The target is the ferredoxin subunit of a non-heme iron oxygenase from Pseudomonadota.

Target sequence: MSAWTDIGAAADLADSARLLAEIDGYYLQCVQVGGDLYAFEDRCTHDDAPLDDAEIEGREIICPRHGSRFCLRTGAALTPPAYEPLRIFEVRQHGDRIEVRAP

Starting nanobody, numbered sequentially along the chain: EVQVVESGGGLVQPGGSLRLSCAASGFTFNEFISRMAWYRQAPGNQHERVAIIFIGGSTDYRDSVKGRFTISRDNAKNTGYLQMNSLKSEDTAVYYCATLVLREGRYAIAKKYWGQGTQVTVSS

Backbone model:
Amino acid sequence: MSAWTDIGAAADLADSARLLAEIDGYYLQCVQVGGDLYAFEDRCTHDDAPLDDAEIEGREIICPRHGSRFCLRTGAALTPPAYEPLRIFEVRQHGDRIEVRAP
Amino acid sequence: EVQVVESGGGLVQPGGSLRLSCAASGFTFNEFISRMAWYRQAPGNQHERVAIIFIGGSTDYRDSVKGRFTISRDNAKNTGYLQMNSLKSEDTAVYYCATLVLREGRYAIAKKYWGQGTQVTVSS
Repeated sequence: MSAWTDIGAAADLADSARLLAEIDGYYLQCVQVGGDLYAFEDRCTHDDAPLDDAEIEGREIICPRHGSRFCLRTGAALTPPAYEPLRIFEVRQHGDRIEVRAP
Repeated sequence: EVQVVESGGGLVQPGGSLRLSCAASGFTFNEFISRMAWYRQAPGNQHERVAIIFIGGSTDYRDSVKGRFTISRDNAKNTGYLQMNSLKSEDTAVYYCATLVLREGRYAIAKKYWGQGTQVTVSS
């Protein structure tokens, strides 16, 4: 059973900032979109490009190298060239902290 | 707080060259530029990333500009550059500099800052 890990303050997600963390060997990012929290591996599954500078449109993150789109909620690869999903982490706000848990 | 300003755009003939600059300022003590990228947007098109340079100096380019464009950065000045050679009419666009700024701590906070854009026009 994975433990919850504190990765930063909820206030640090303001103004489209992102939290970056390493948990159990995974590099992940956490974002807040429309009041919802999302945490996922910071790696495009097509070519391993980092996604920490990737654009977010609605609830999709877009790999800037070849334009693969992923659903933030499920990790699903929505457009080619990626077809493998992003790894999704459980995420919660606990008090004023953001916590994540490895799957 | 962090501000990004592009310069160096203009009108140039096909085959010509331009050098764009991207100056970033307003950092706090523990903030640094992890990467700088140039995007461009032509009217009616989605914007596209044309080049990126990481703090360690590695780079990546869109296939359509490889061999013609060179991205570089001067970390001491928080300034990046895009040298554009052998320009073609299809390179006509507004070019935007984007910087990914990290603030270090126990966990990193990343935020992307955009400039206002600089027009590049390639025409006879």

All structures and binding outcomes here are computed predictions, and none has been measured in an experiment.

## Mutant 1: Ala108 to Tyr and Ile109 to Arg

Pairing Ala108 to Tyr with Ile109 to Arg in the binder's CDR3 is worth a look, because it improves predicted binding over the starting design. Tyr108 keeps the backbone-to-backbone hydrogen bond that alanine makes with target Leu20. Arg109 rests against target Asp12 as isoleucine does, and adds a hydrogen bond to that residue's backbone and a contact with target Ala17. Since the mutations arrive together, neither can take the credit alone. Both are carried forward in the running best.

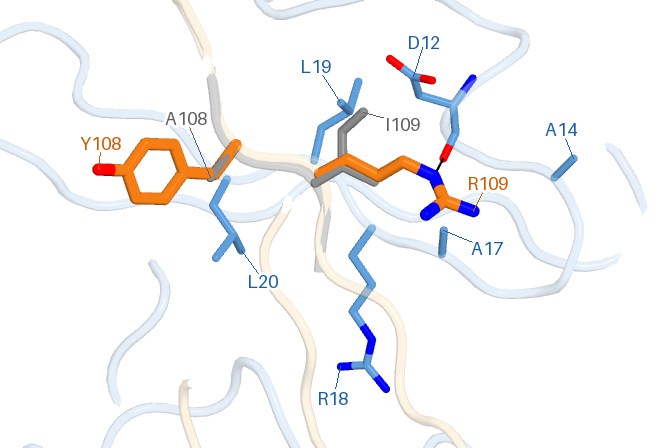
Ala108 to Tyr and Ile109 to Arg, with old side chains in gray, new ones in orange, and target residues including Asp12, Ala17 and Leu20 in blue. Each close-up shows one of several predicted models, with close polar atoms joined by dashes; the text follows the consensus of the predictions, so the two can differ.

## Mutant 2: Asp60 to Glu

When Asp60 to Glu is introduced into CDR2 of the running best, predicted binding is improved. Either acid forms a salt bridge with target Arg65, and the extra methylene of glutamate may let the charges meet more comfortably. Elsewhere, binder Leu100 gains a contact with target Asp53, while binder Lys111 loses its salt bridge to target Asp15. Glu60 is kept.

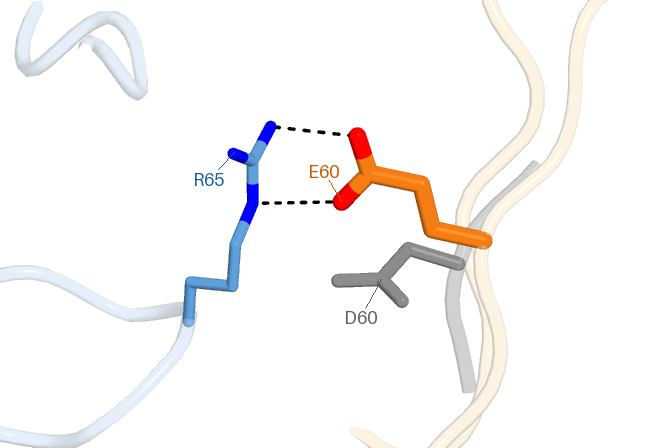
Asp60 to Glu, beside target Arg65.

## Mutant 3: Leu100 to Ile

It seems from the prediction that the Leu100 to Ile mutant binds less strongly than the running best. In CDR3, leucine lies against target Asp52 and Asp53, whereas isoleucine reaches only Asp53. Binder Arg109 also loses its hydrogen bond to target Asp12, and binder Lys112 its salt bridge to target Glu55. The side chains are equal in size, so branching nearer the backbone is the likely difficulty. Leu100 stays.

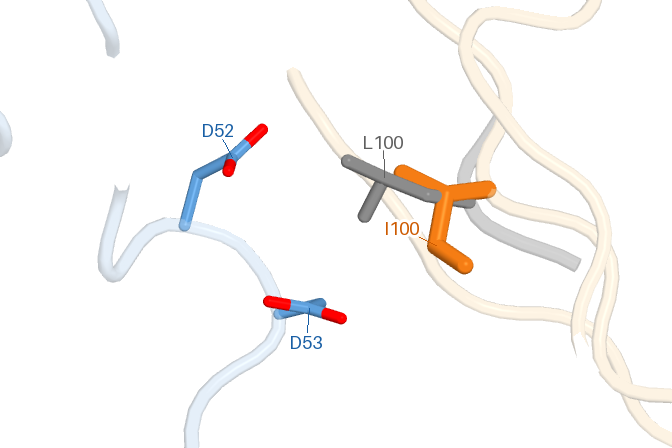
Leu100 to Ile, beside target Asp52 and Asp53.

## Mutant 4: Arg109 to Val

Against the running best, Arg109 to Val is predicted to leave binding about the same. Valine still touches target Asp12 but gives up the hydrogen bond to its backbone and the contact with target Ala17. Binder Lys111 meanwhile trades its packing against target Asp15 for a salt bridge. A small nonpolar side chain appears sufficient at 109, but it brings no gain, and Arg109 remains.

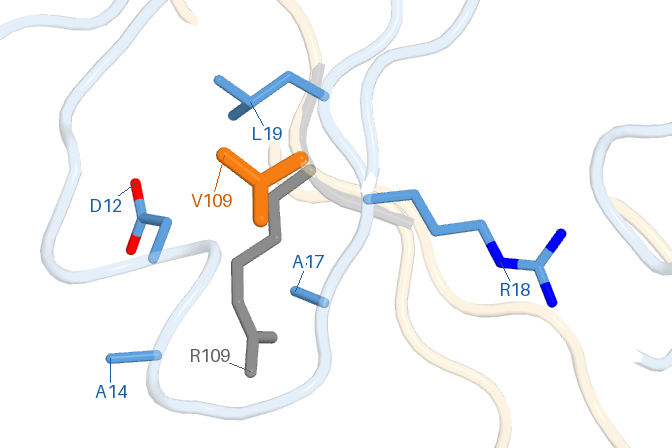
Arg109 to Val, near target Asp12, Ala14 and Ala17.

## Mutant 5: Leu102 to Asn and Lys111 to Asp

Combining Leu102 to Asn with Lys111 to Asp in CDR3 is worth a look, because it severely impairs predicted binding. In the running best, Leu102 only grazes target Leu20, while Lys111 lies against target Asp15 and Ala17 and hydrogen bonds to the Asp15 backbone. The mutant cannot be placed reliably on the target. Repulsion between the new aspartate and target Asp15 is plausible, although the asparagine may contribute too. Neither mutation is kept.

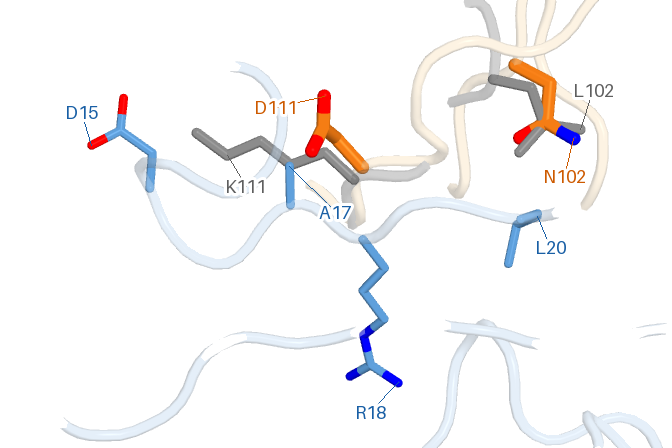
Leu102 to Asn and Lys111 to Asp, laid onto the earlier design's pose near target Asp15, Ala17 and Leu20.

## Mutant 6: Leu100 to Tyr

When Leu100 to Tyr is introduced into the running best, predicted binding is greatly weakened. Leucine's fit against target Asp52 and Asp53 gives way to a complex too uncertain to interpret. The aromatic ring may be too bulky, which, together with the isoleucine result, suggests a site sensitive to shape. Leu100 is retained.

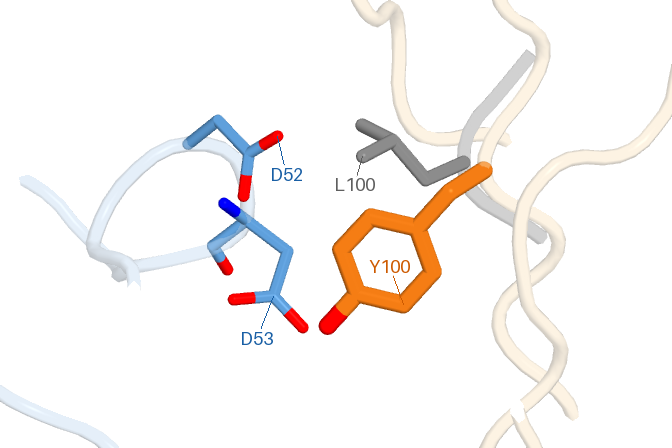
Leu100 to Tyr, overlaid on the earlier design's pose beside target Asp52 and Asp53.

## Mutant 7: Ile52 to Val

The Ile52 to Val mutant seems, as modelled, to bind more strongly than the running best. Binder Ile52, in CDR2, only brushes target Asp53, and the shorter valine has no consistent contact with the target. The contacts therefore do not explain the gain. Val52 joins the running best.

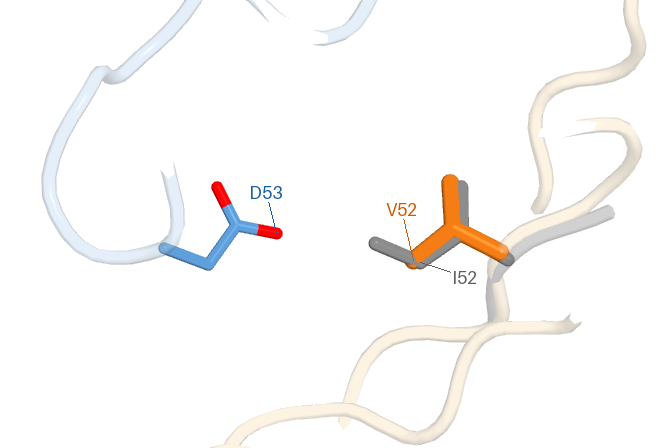
Binder Ile52 to Val, near target Asp53.

## Mutant 8: Ala110 to Gly

Against the running best, Ala110 to Gly is predicted to make a far poorer binder. This CDR3 alanine pairs its backbone with that of target Arg18 and sits against target Leu20. With glycine, no dependable binding arrangement emerges. Removing the methyl group probably costs nonpolar packing and loosens a stretch of backbone that needs to line up with the target. Ala110 stays.

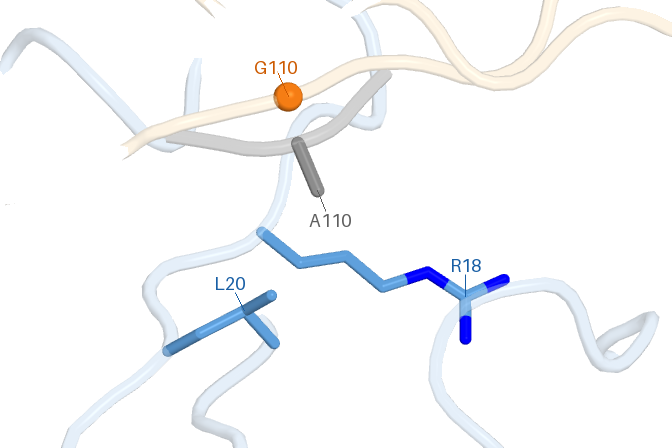
Ala110 to Gly, laid onto the earlier design's pose beside target Arg18 and Leu20.

## Mutant 9: Arg103 to Asn

Arg103 to Asn is worth a look, because it impairs predicted binding. The CDR3 arginine forms a salt bridge with target Asp12, while asparagine finds no lasting partner on the target. The shorter, neutral side chain presumably lacks both the reach and the charge to engage that carboxylate. The running best keeps Arg103.

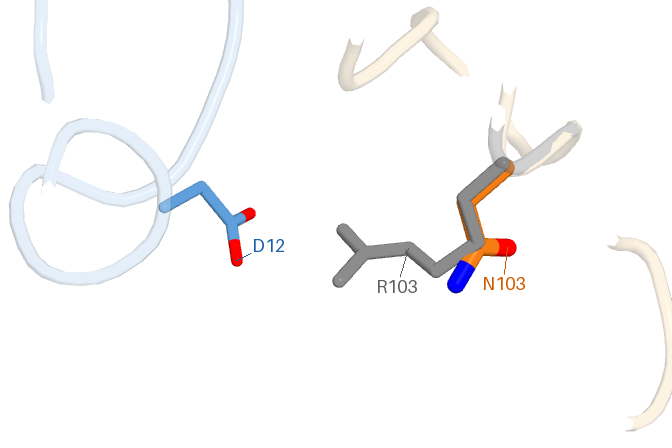
Arg103 to Asn, near target Asp12.

## Mutant 10: Arg109 to Glu

When Arg109 to Glu is introduced into the running best, computed binding is sharply weakened. Arginine contacts target Asp12 and Ala17, but the mutant's position on the target is unresolved. Since valine is tolerated here, losing the positive charge is unlikely to be the whole cause. A carboxylate next to target Asp12 is the more likely problem, and the mutation is dropped.

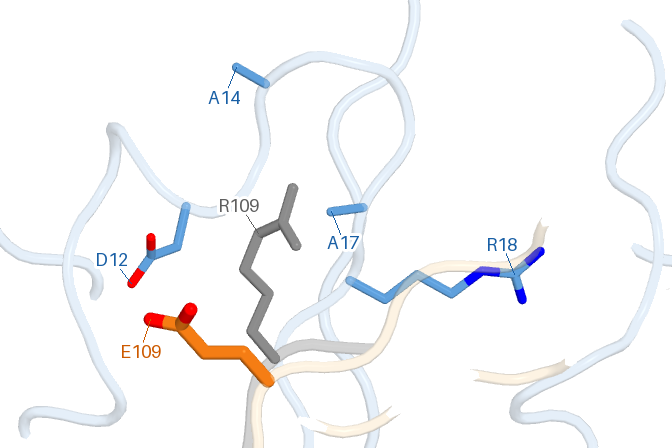
Arg109 to Glu, overlaid on the earlier design's pose near target Asp12, Ala14 and Ala17.

## Mutant 11: Glu60 to Trp

It seems from the prediction that the Glu60 to Trp mutant binds far less strongly than the running best. Tryptophan cannot replace glutamate's salt bridge to target Arg65, and the modelled complex is too uncertain to show what it does instead. The loss of charge may be compounded by a large ring crowding the site. Glu60 remains.

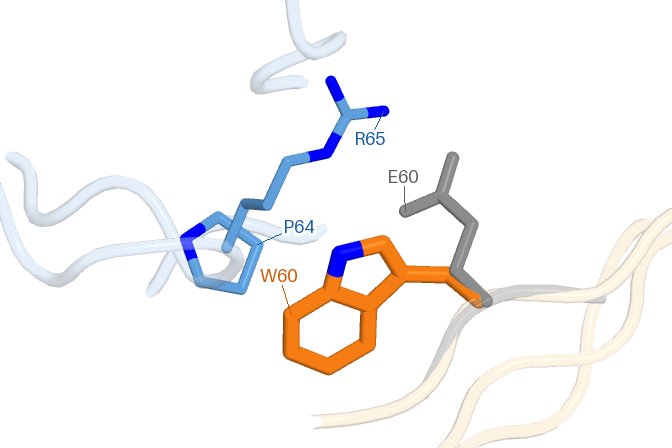
Glu60 to Trp, laid onto the earlier design's pose beside target Pro64 and Arg65.

## Mutant 12: Glu60 to Leu

Against the running best, Glu60 to Leu is predicted to give a poorer binder. The salt bridge with target Arg65 is reduced to a glancing contact. Leucine is close to glutamate in size, so this points to the value of the negative charge, and the heavier penalty for tryptophan fits an added cost of bulk. Glu60 is again retained.

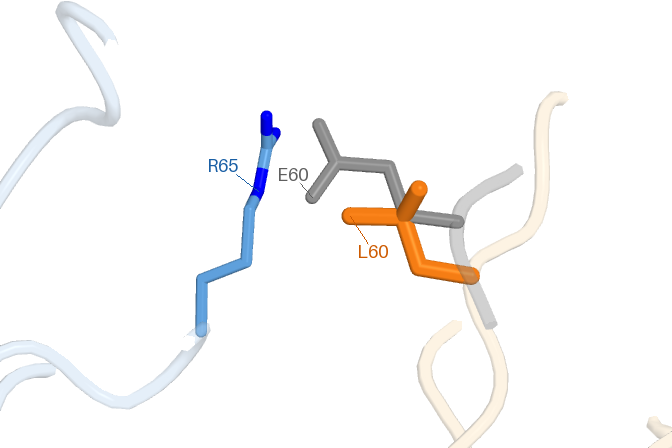
Glu60 to Leu, beside target Arg65.

## Mutant 13: Tyr108 to Val

Tyr108 to Val is worth a look, because it leaves predicted binding essentially where it is. In the running best, Tyr108 rests against target Leu20 as well as pairing with its backbone, and valine does both. Hydrogen bonds from binder Tyr107 and Arg109 to the backbones of target Ala9 and Asp12, respectively, disappear at no evident cost. The aromatic ring appears dispensable, but without a gain from valine, Tyr108 stays.

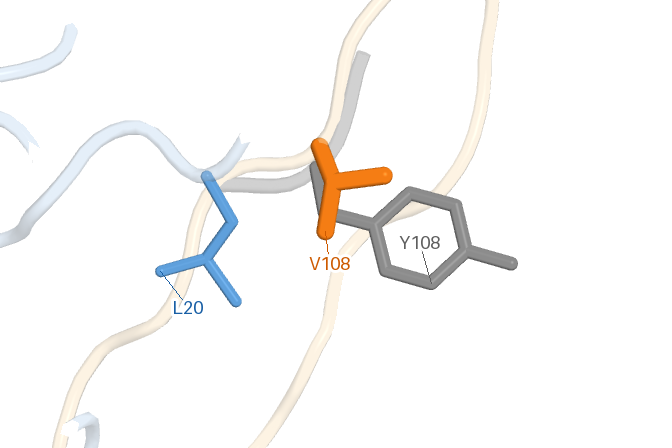
Tyr108 to Val, beside target Leu20.

## Mutant 14: Lys112 to His

When Lys112 to His is introduced into CDR3 of the running best, predicted binding is much weaker. Lysine touches target Asp53, hydrogen bonds to its backbone and forms a salt bridge with target Glu55. Histidine preserves only the packing. Binder His47 gains a hydrogen bond to target Glu55, while binder Arg109 loses its bond to target Asp12. Being shorter and mostly uncharged, histidine is probably a poor substitute on this acidic patch. Lys112 is kept.

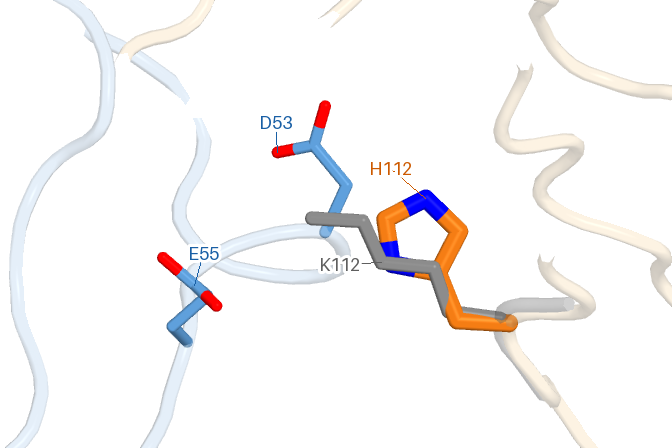
Lys112 to His, beside target Asp53 and Glu55.

## Mutant 15: Arg109 to Asn

The Arg109 to Asn mutant seems, as modelled, to bind far less strongly than the running best. It has no trustworthy placement to compare with arginine's contacts at target Asp12 and Ala17. Asparagine is neutral, so charge repulsion cannot explain every loss at this position. The site may need nonpolar surface, which valine and arginine's long stem supply better than asparagine or glutamate. Arg109 remains.

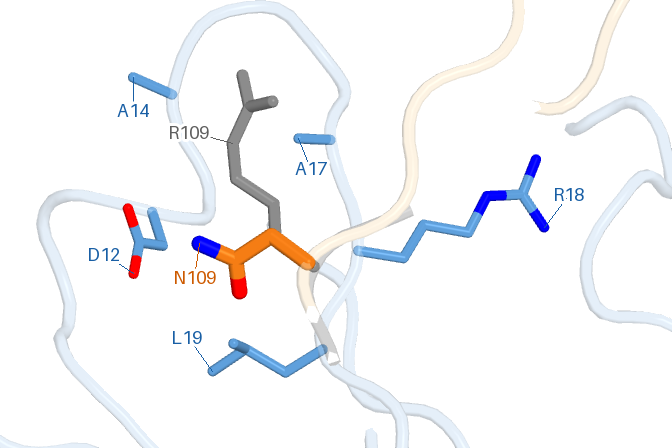
Arg109 to Asn, overlaid on the earlier design's pose near target Asp12, Ala17 and Leu19.

## Mutant 16: Arg109 to Ile

Against the running best, Arg109 to Ile is predicted to leave binding essentially unchanged. Restoring the starting residue keeps the packing against target Asp12, without the hydrogen bond or the contact with target Ala17. This supports a need for nonpolar surface. It also hints that the first mutant's gain owes more to position 108, although other residues have changed since. Arg109 stays.

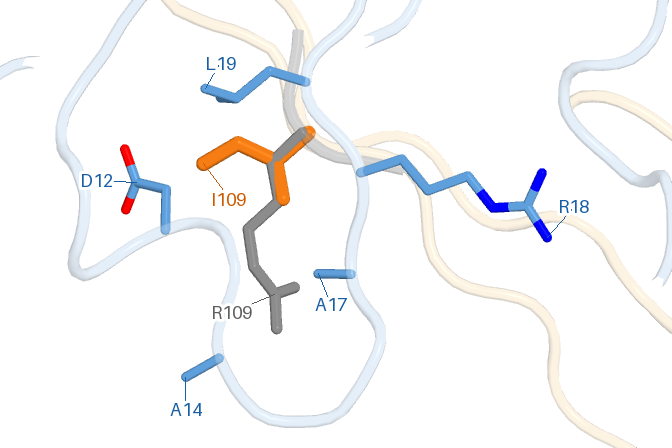
Arg109 to Ile, near target Asp12, Ala17 and Leu19.

## The final design and what the predictions favor

The overall best is mutant 7, which carries Ile52 to Val, Asp60 to Glu, Ala108 to Tyr and Ile109 to Arg. It is predicted to bind far better than the starting design, with moderate confidence in the modelled interface.

Final sequence: EVQVVESGGGLVQPGGSLRLSCAASGFTFNEFISRMAWYRQAPGNQHERVAVIFIGGSTEYRDSVKGRFTISRDNAKNTGYLQMNSLKSEDTAVYYCATLVLREGRYYRAKKYWGQGTQVTVSS

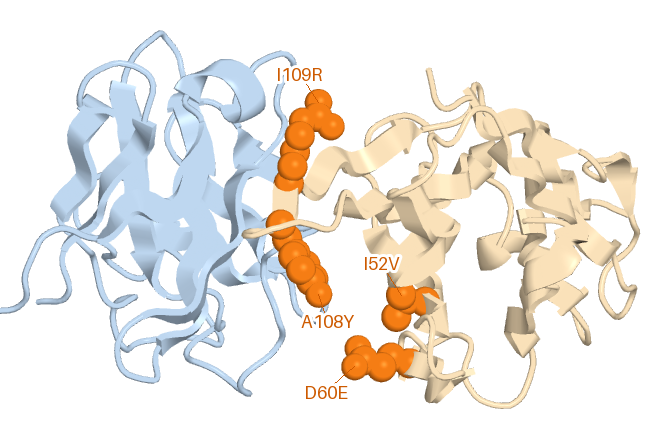
The whole final complex, with the target in pale blue, the binder in pale orange and the side chains that differ from the start as orange spheres.

The predictions favor a CDR3 whose backbone pairs with target Leu20 and Arg18 through binder positions 108 and 110. Tyrosine or valine serves at 108, and alanine is strongly preferred to glycine at 110. Between them, position 109 appears to need nonpolar packing surface, from arginine, valine or isoleucine.

Around this segment, the predictions favor long side chains of complementary charge: binder Arg103 for target Asp12, binder Lys112 for target Asp53 and Glu55, and binder Glu60 for target Arg65. Of the residues tried at binder position 100, leucine best suits target Asp52 and Asp53. Valine is favored at binder position 52 for reasons that remain unclear. Binder Arg35 and Arg49 form salt bridges with the acidic patch around target Asp53, and binder Tyr107 rests on target Ile7, Gly8 and Leu19, but no mutant tests their importance.

The changes to avoid, according to the predictions, are removing the charge at binder position 60, 103 or 112, and placing isoleucine or tyrosine at 100, glutamate or asparagine at 109, or glycine at 110. Asn102 with Asp111 is also strongly disfavored, though only the pair has been examined.